# Redesigning an antibody Fv against a Roadblock/LC7 family protein

The target is a Roadblock/LC7 family protein from Nitrososphaeria, possibly one domain of a longer chain. The binder is an antibody Fv, made of a heavy and a light variable domain.

Target: MNDNFYQQRLDEIFQENDIRFAGFIDSKGSLIRGKFREDIVPFETNDEQQKIFRELAYRVATRKNFDYSMGPVKYSASRREKLVMMSFPLKKNILLITTEPNVNIDRLAYKILQILEK

Starting Fv, heavy and light chains: VH: QVQLQESGPGLVKPSETLSLTCTVSGGSLGRAILSWIRQPPGKGLEWIGYILFGEIIHYNPSLRSRVTISVDTSKNQFSLKLSSVTAADTAVYYCARTVFFDDPTGEYLTIWGQGTMVTVSS VL: DIQMTQSPSSLSASVGDRVTITCQASQDVTDRLNWYQQKPGKAPKLLIYDADDLHTGVPSRFSGSGSGTDFTFTISSLQPEDIATYYCQQAYKPPYTFGLGTKVDIK

This is the structural model for those sequences.
């Protein structure tokens, strides 16, 4: 996969109004490409963001241990008081999205899955 | 540095129970996949079983009726018991530890013990 | 159980040669395929995990590729210290079975 692949999908994702952050993260928890929407002040510090990415990568990797019985994870979501976090495992990477708290999670996830499948 | 060391009797009589302990130093048990693997002399590797997240245990079905893996977090150890052994259970036994994050590097890390030879003989 | 068929069972090559080993799973294991090196008298050492990711400290002459059922392990330029037996292992479904190994020697 190359930078054009990631940028094209991020551009489509950011057409959704409620997106705060969208980024592709590798299997080691490093950000490949991603950004906050320009008007967003992050809740987390840079150090906290790195910890979030590493913990996400760990969780995605360990969940693969159950793919043989339950199938692969399509997406996961955590609804917090101040935001929604959504993760989409890919073959070697992970898409992380954060949104405003009032989104319809399943409807947004369906749109995101369609973008990732292109 | 994380290190693993197998310990236990090198000779076990047929029909008895093979019992091994793996001691982990330089790391905790709780964030790791903890595995037992064996290798009969001159042959390939056979996975025996593992503990996932410290509590979820999976065994090789061919051994399930005879194998028990357990954890002693107070001693930073995990153990293998294989009952009703025969000469076919003669092998080098290895323990292994896998983590998905190691804070200094942030990398997937698997470390094996040195292995211990167990011979099943009268 | 998922059977892993590894080929060849042995090979001899000269220093500097490109070495290729293949591994076939009896069913789809996605990219959950590891490659190990075992030198005589030593414990196995993980080289490649998840089909193509290098384990920490592994030289870049080692590489892996494939997904699904067909996997390839390559040493781009064989070195004397690479004399070993190499094993693939699927990590998709317990029991996590290994191939029978490929013994690599120097001519």
């Amino acid at each position: 996969m190359n930078d054009n692949f990631y940028q094209q999908r991020l551009d489509e994702i950011f057409q959704e109004n409620d997106i705060r952050f969208a980024g592709f993260i590798d299997s080691k928890g490093s950000l490949i490409r991603g950004k906050f929407r320009e008007d967003i002040v992050p809740f987390e510090t840079n150090d906290e963001q790195q910890k979030i990415f590493r913990e996400l990568a760990y969780r995605v990797a360990t969940r693969k241990n159950f793919d043989y019985s339950m199938g692969p994870v399509k997406y996961s979501a955590s609804r917090r008081e101040k935001l929604v976090m959504m993760s989409f495992p890919l073959k070697k990477n992970i898409l992380l999205i954060t949104t405003e708290p009032n989104v319809n999670i399943d409807r947004l996830a369906y749109k995101i899955l369609q973008i990732l499948e292109k | 540095q994380v290190q693993l060391q197998e310990s236990g009797p090198g000779l076990v009589k047929p029909s008895e129970t093979l019992s091994l302990t793996c001691t982990v130093s330089g790391g905790s048990l709780g964030r790791a996949i903890l595995s037992w693997i064996r290798q009969p002399p001159g042959k390939g590797l056979e996975w025996i079983g593992y503990i996932l997240f410290g509590e979820i245990i999976h065994y090789n079905p061919s051994l399930r009726s005879r194998v028990t893996i357990s954890v002693d977090t107070s001693k930073n150890q995990f153990s293998l018991k294989l009952s009703s052994v025969t000469a076919a259970d003669t092998a080098v036994y290895y323990c292994a530890r896998t983590v998905f994050f190691d804070d200094p590097t942030g990398e997937y890390l698997t470390i094996w013990g040195q292995g211990t030879m167990v011979t099943v003989s009268s | 159980d998922i059977q892993m068929t590894q080929s060849p069972s042995s090979l001899s090559a000269s220093v500097g040669d490109r070495v290729t080993i293949t591994c076939q799973a009896s069913q789809d294991v996605t990219d959950r395929l590891n490659w190990y090196q075992q030198k005589p008298g030593k414990a196995p050492k993980l080289l490649i995990y998840d089909a193509d990711d290098l384990h920490t400290g592994v030289p870049s002459r080692f590489s892996g590729s494939g997904s699904g059922t067909d996997f390839t392990f390559t040493i781009s330029s064989l070195q004397p210290e690479d004399i070993a037996t190499y094993y693939c292992q699927q990590a998709y479904k317990p029991p996590y079975t290994f191939g029978l190994g490929t013994k690599v020697d120097i001519k």

Nobody has measured binding for any of these designs; the structures and the outcomes alike are computed predictions.

Residues are numbered sequentially along each chain, not by an antibody numbering scheme. On the target, the site is mostly helical: R54, A57, Y58, A61 and T62, then K64, N65, F66, D67 and Y68. Loop residues S27, K28 and G29 lie at one edge, and K91 and K92 at another. The surface therefore mixes small and aromatic residues with a good deal of positive charge.

In the starting model, the heavy chain covers Y58, A61, T62 and K28, largely through CDR-H3, while CDR-H2 reaches T62, N65 and F66. The light chain sets acidic residues against K92 and lays CDR-L3 over D67 and Y68.

Each mutant below is compared with the parent, meaning the best design so far. A mutant predicted to do better becomes the new parent; otherwise the parent stays. The first parent is the starting design.

## Heavy R31I

Heavy R31 sits in CDR-H1, where its backbone hydrogen-bonded to target Y58. The substitution put isoleucine there, trading a long, charged side chain for a greasy one.

Within the binder, the R31I change was predicted to decrease affinity for the target, and the parent was kept. The mutant's modelled pose was too uncertain to read contacts from. Isoleucine has a backbone too, so the old hydrogen bond does not explain the loss; the missing positive charge may matter.

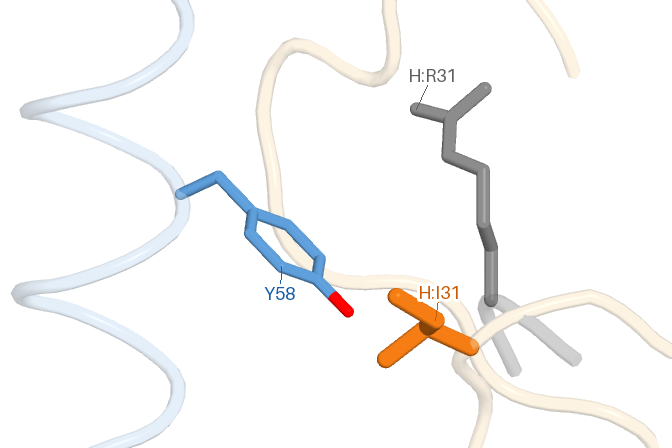
Heavy R31I laid onto the earlier design's pose, with the old side chain in gray, the new one in orange and target residue Y58 in blue. Throughout, dashed lines are the polar contacts of just the one model drawn; the text goes by what most predictions agree on, which may be fewer bonds.

## Heavy E107L

Heavy E107, in CDR-H3, packed against target K28 and formed a salt bridge with it. Leucine is similar in size but carries no charge.

With the parent as reference, the predicted affinity of the E107L mutant decreased, so the parent stood. No reliable pose came out of the modelling. The likely reason is the lost negative charge opposite K28.

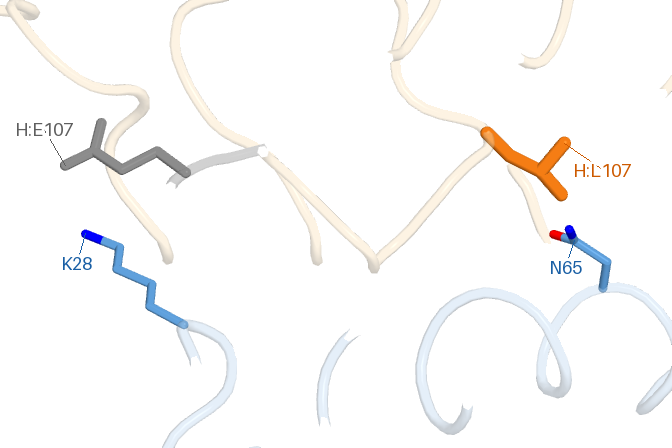
Heavy E107L laid onto the earlier design's pose, with target residues K28 and N65.

## Heavy F53L + light Y92V

This mutant changed both chains. Heavy F53, in CDR-H2, packed on target T62. Light Y92, in CDR-L3, packed on D67 and Y68. Both aromatic rings gave way to smaller aliphatic side chains.

The pair was predicted to be destabilizing for binding, and the parent remained. The new contacts could not be modelled with confidence. Losing aromatic surface probably hurt, but the pair cannot show which position mattered more.

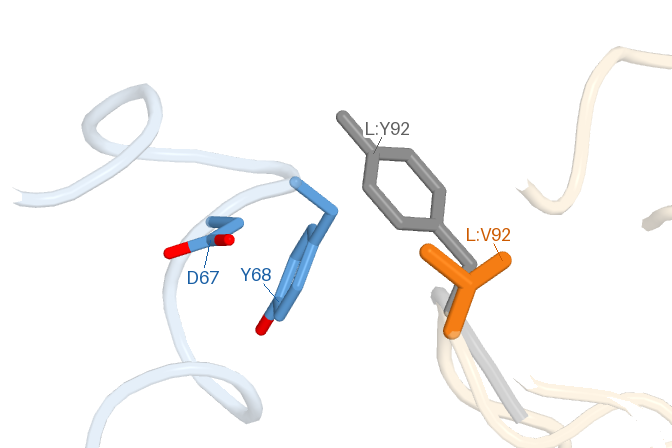
Light Y92V, with target residues D67 and Y68.

## Light D31R

Light D31, in CDR-L1, packed on target K92 and formed a salt bridge with it. Arginine reverses the charge at this position.

Predicted affinity for the target was maintained, at about the parent's level, and the parent was not replaced. In the model, R31 still packed on K92 despite bringing a like charge close to it. Charge alone would suggest a loss, so the contacts do not fully explain this result; the retained packing may have offset some of the repulsion.

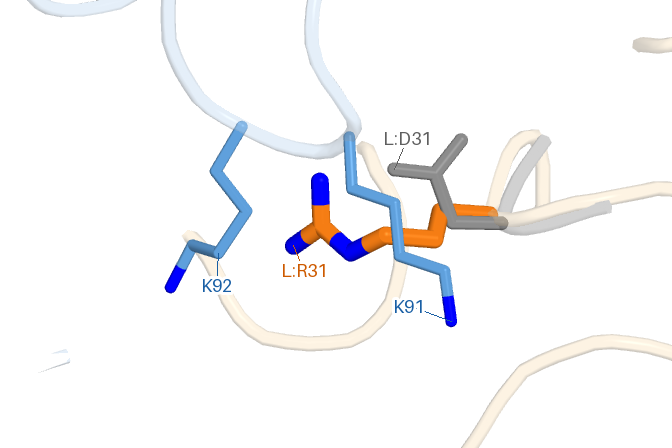
Light D31R, with target residues K91 and K92.

## Light Y92E

Here light Y92 was changed alone. Its ring packed on target D67 and Y68, and glutamate replaced it with a flexible, negatively charged chain.

Relative to the parent, the Y92E mutant was predicted to be a far poorer binder of the target, and it was dropped. Its pose could not be trusted. The substitution removes the ring and brings negative charge towards the acidic D67, which plausibly accounts for the large loss.

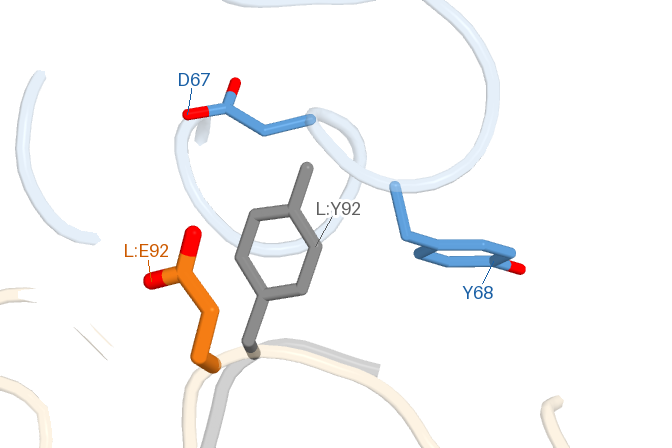
Light Y92E, with target residues D67 and Y68.

## Light D52Y

Light D52, in CDR-L2, formed a salt bridge with target K92. Tyrosine is larger, aromatic and uncharged.

Binding under D52Y was predicted to be impaired, and the parent carried on unchanged. The model did not settle on a dependable arrangement. A neutral ring cannot replace the salt bridge to K92, which is the probable cause.

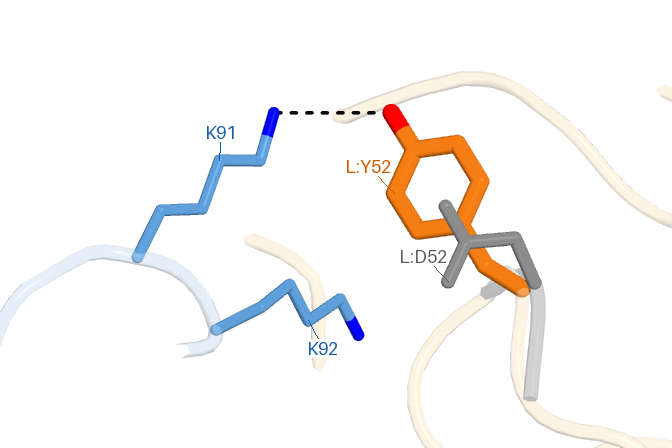
Light D52Y, with target residues K91 and K92.

## Light Y96R

Light Y96, in CDR-L3, made only marginal contact with target N65. Arginine swapped its ring for a longer, positively charged side chain.

Within the binder, the Y96R change was predicted to increase affinity for the target, so this mutant became the new parent. R96 hydrogen-bonded to N65, and elsewhere heavy R31 gained a salt bridge with target E55. The likely benefit is a polar group that can engage a polar asparagine.

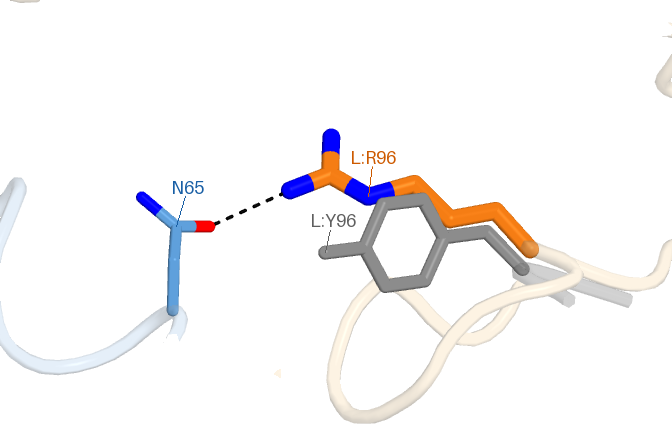
Light Y96R, with target residue N65.

## Light K93D

Light K93, also in CDR-L3, packed along target Y68. Aspartate is shorter and carries the opposite charge.

With the new parent as reference, the predicted affinity of the K93D mutant fell sharply, and the parent was retained. There was no trustworthy pose to compare. Aspartate probably offers too little side chain to cover Y68 as lysine did.

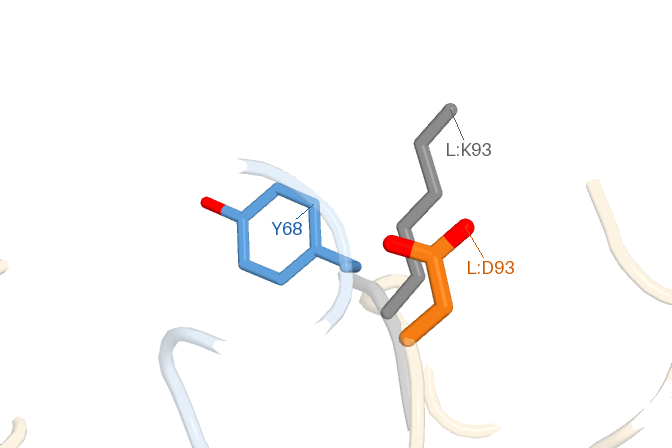
Light K93D, with target residue Y68.

## Heavy F53H + light Y92I

Both positions had been changed together before, with different replacements. In the parent, heavy F53 packed on target T62, and light Y92 on D67 and Y68. Histidine kept a ring at heavy 53, though a smaller and more polar one, while isoleucine removed the ring at light 92.

This pair was predicted to be strongly destabilizing for binding, leaving the parent in place. Again the modelled contacts were not reliable. The loss of the tyrosine ring is a reasonable suspect, but the two effects cannot be separated.

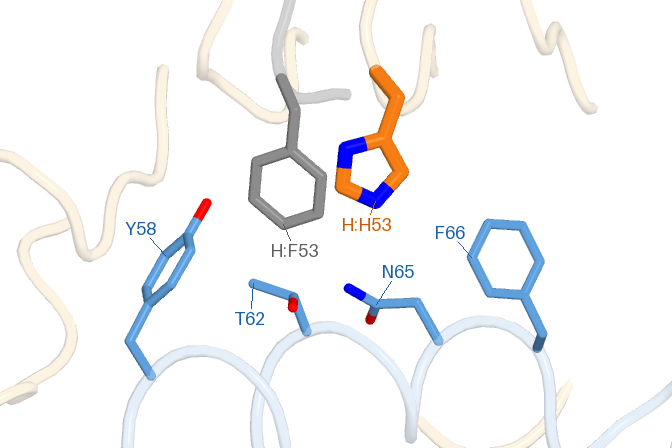
Heavy F53H, with target residues Y58, T62, N65 and F66.

## Heavy D103M + light R32Y

Heavy D103, in CDR-H3, grazed target R54. Light R32, in CDR-L1, packed on K64, another positively charged residue. The substitutions put methionine and tyrosine in their places.

Predicted affinity for the target improved, and the double mutant became the parent. The backbone of M103 hydrogen-bonded to R54, while its side chain packed on Y58. Light Y32 packed on K64 and D67 and hydrogen-bonded to D67. Heavy F100 also gained packing on N65, and light D31 on K91, although heavy R31 lost its contacts with E55 and Y58. Removing a like charge beside K64 may have helped, but credit cannot be divided between the two edits.

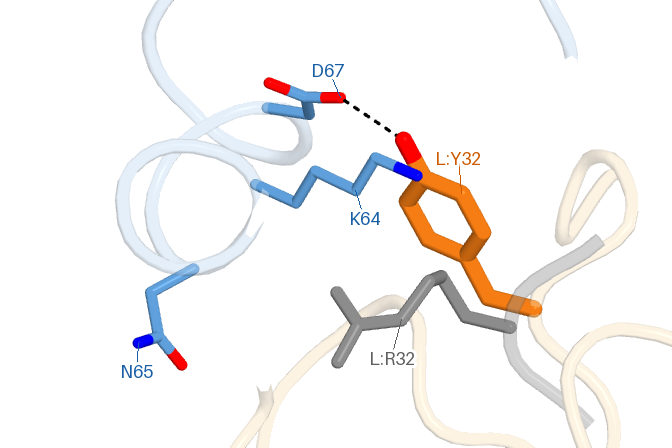
Light R32Y, with target residues K64, N65 and D67.

## Light Y32I

The next substitution returned to light position 32, where Y32 now packed on target K64 and D67 and hydrogen-bonded to D67. Isoleucine is smaller, and its side chain is entirely nonpolar.

Relative to the parent, the Y32I mutant was predicted to be a far poorer binder of the target, so Y32 stayed. I32 only skimmed K64. Heavy L52, F53 and I56 gained packing on N65, T62 and F66 respectively, but that did not rescue the prediction. Isoleucine's side chain cannot hydrogen-bond to D67, a likely part of the loss.

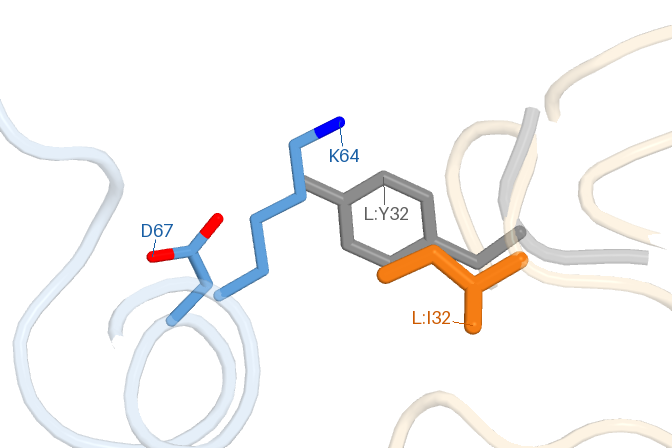
Light Y32I, with target residues K64 and D67.

## Heavy F101S

Heavy F101, in CDR-H3, packed across target K28, R54, A57, Y58 and A61. Serine reduces that broad ring to a small polar side chain.

Binding under F101S was predicted to be severely impaired, and the parent was kept. S101 held no lasting contact with the target. M103 lost its hydrogen bond to R54 and E107 its packing on K28, while R31, L52 and F53 gained contacts with Y58, N65 and T62. Serine is probably just too small to fill the space left by phenylalanine.

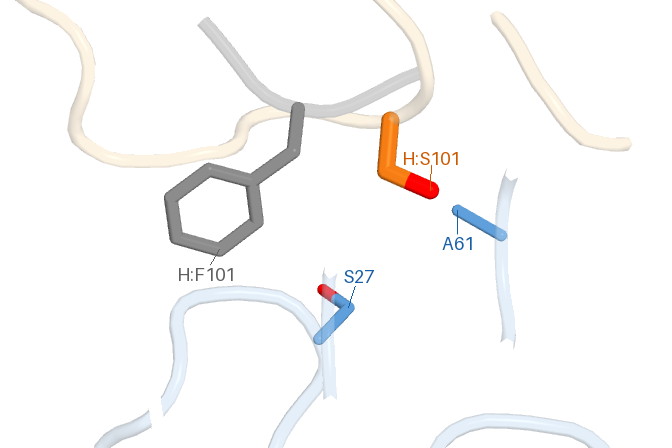
Heavy F101S, with the old binder laid onto the new pose and target residues S27 and A61.

## Heavy F100M

Heavy F100, next to F101, packed on target A61, T62 and N65. Methionine is also hydrophobic, but slimmer and without a ring.

Within the binder, the F100M change was predicted to increase affinity for the target, and this mutant became the parent. M100 itself kept only the packing on A61, and E107 lost its packing on K28. In exchange, L52 packed on N65, F53 on T62 and I56 on F66. One plausible reading is that the slimmer side chain left more room for CDR-H2.

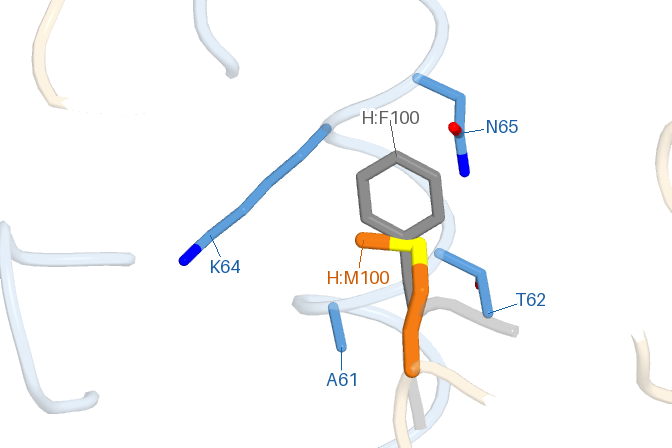
Heavy F100M, with target residues A61, T62, K64 and N65.

## Heavy R31I + heavy G106L

Heavy R31 now made only slight contact with target Y58, and G106, in CDR-H3, brushed S27 and K28. This mutant placed isoleucine at 31 and leucine at 106.

With the parent as reference, the predicted affinity of the double mutant decreased, and the parent held. I31 still only grazed Y58. L106 gained a backbone hydrogen bond to K28 and packed on K28 and R54. These added contacts do not explain the decline, and the pair does not reveal which edit caused it.

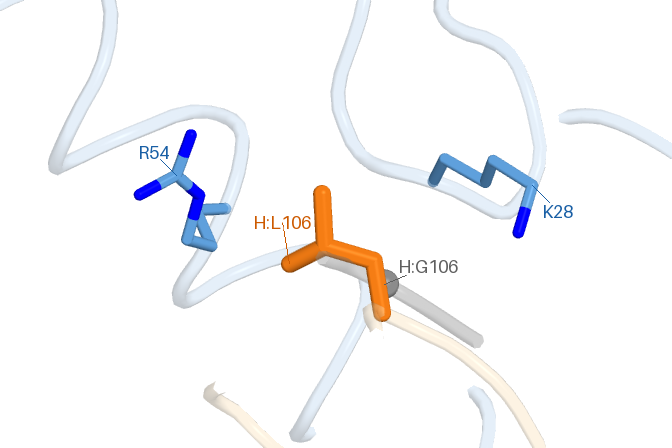
Heavy G106L, with target residues K28 and R54.

## Heavy G106T + light D31N

Heavy G106 lay lightly against target S27 and K28. Light D31 packed on K91 and formed a salt bridge with K92. Threonine and asparagine replaced them, the latter removing a negative charge.

The pair was predicted to be strongly destabilizing for binding, so neither edit was carried forward. The T106 side chain hydrogen-bonded to the backbone of K28 and packed on K28 and R54, and M100 gained packing on T62. N31 still packed on K91 but lost the salt bridge, and M103 lost its packing on Y58. Those losses may contribute, but the contacts do not settle the size of the drop or apportion the blame.

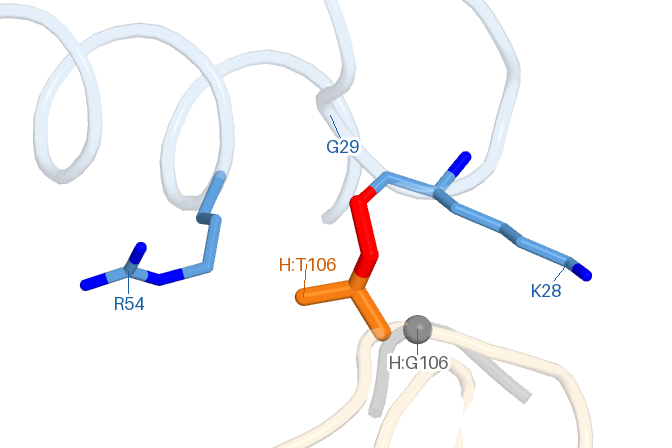
Heavy G106T, with target residues K28, G29 and R54.

## Heavy A32G + heavy G106L

Heavy A32, in CDR-H1, had no stable contact with the target, and G106 only brushed S27 and K28. Glycine went in at 32 and leucine at 106.

Predicted affinity for the target worsened greatly, and the parent stayed. Neither new residue made a steady contact. M100 gained packing on Y58, but F101 lost its packing on K28 and A57, and M103 its packing on Y58. The weakened hold of F101 is a likely factor, though neither edit can be blamed alone.

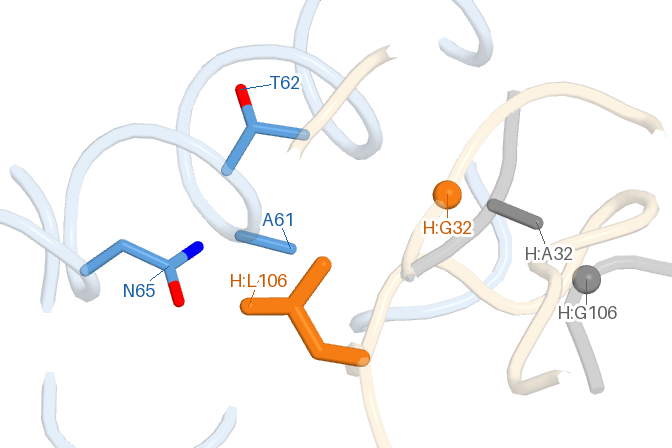
Heavy G106L and A32G, with the old binder laid onto the new pose and target residues A61, T62 and N65.

## The final design

The best design overall combined light Y96R, heavy D103M, light R32Y and heavy F100M. It was predicted to bind far better than the starting Fv, with a confidently modelled interface.

Final Fv, heavy and light chains: VH: QVQLQESGPGLVKPSETLSLTCTVSGGSLGRAILSWIRQPPGKGLEWIGYILFGEIIHYNPSLRSRVTISVDTSKNQFSLKLSSVTAADTAVYYCARTVMFDMPTGEYLTIWGQGTMVTVSS VL: DIQMTQSPSSLSASVGDRVTITCQASQDVTDYLNWYQQKPGKAPKLLIYDADDLHTGVPSRFSGSGSGTDFTFTISSLQPEDIATYYCQQAYKPPRTFGLGTKVDIK

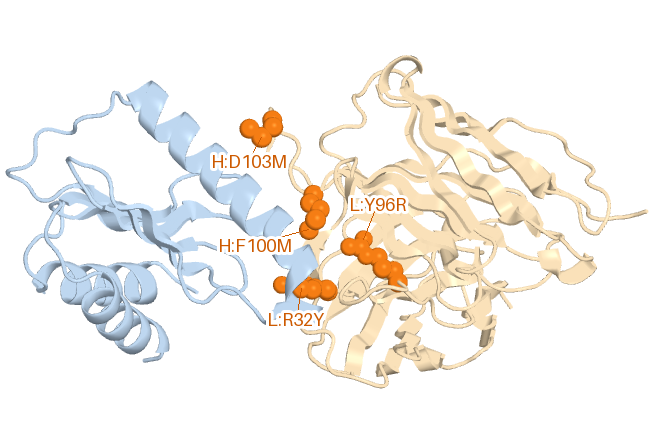
The whole final complex, with the target in pale blue, the binder in pale orange and the side chains that differ from the start as orange spheres.

## What this target wants from a binder

The predictions favor a broad hydrophobic contact from CDR-H3. Heavy F101 should stay large, since serine there was predicted to be very costly. At heavy 100, methionine was favored over phenylalanine. M103 adds packing on Y58, but it arrived together with light R32Y, so its own value is unproven.

Around the target's lysines, the predictions favor acidic residues at heavy 107, facing K28, and light 52, facing K92. Light D50 and D53 also contact K92 but were never varied. Light D31 is less clear: arginine was tolerated in the starting design, while asparagine failed only alongside another edit.

Along the N65 to Y68 stretch, the favored light-chain residues are tyrosine at 32, tyrosine at 92, lysine at 93 and arginine at 96. The predictions advise against isoleucine at 32, glutamate at 92 and aspartate at 93. Aliphatic replacements at 92 also fared badly, but only together with changes at heavy F53, which makes F53 worth keeping without proving its worth.

Finally, new contacts alone are a poor guide. Every mutant that altered heavy G106 was predicted to be worse, even when the new side chain touched more of the target. Each carried a second edit, so the case for glycine is suggestive rather than settled. Heavy R31 is also best left alone: isoleucine was unfavorable there by itself in the starting design.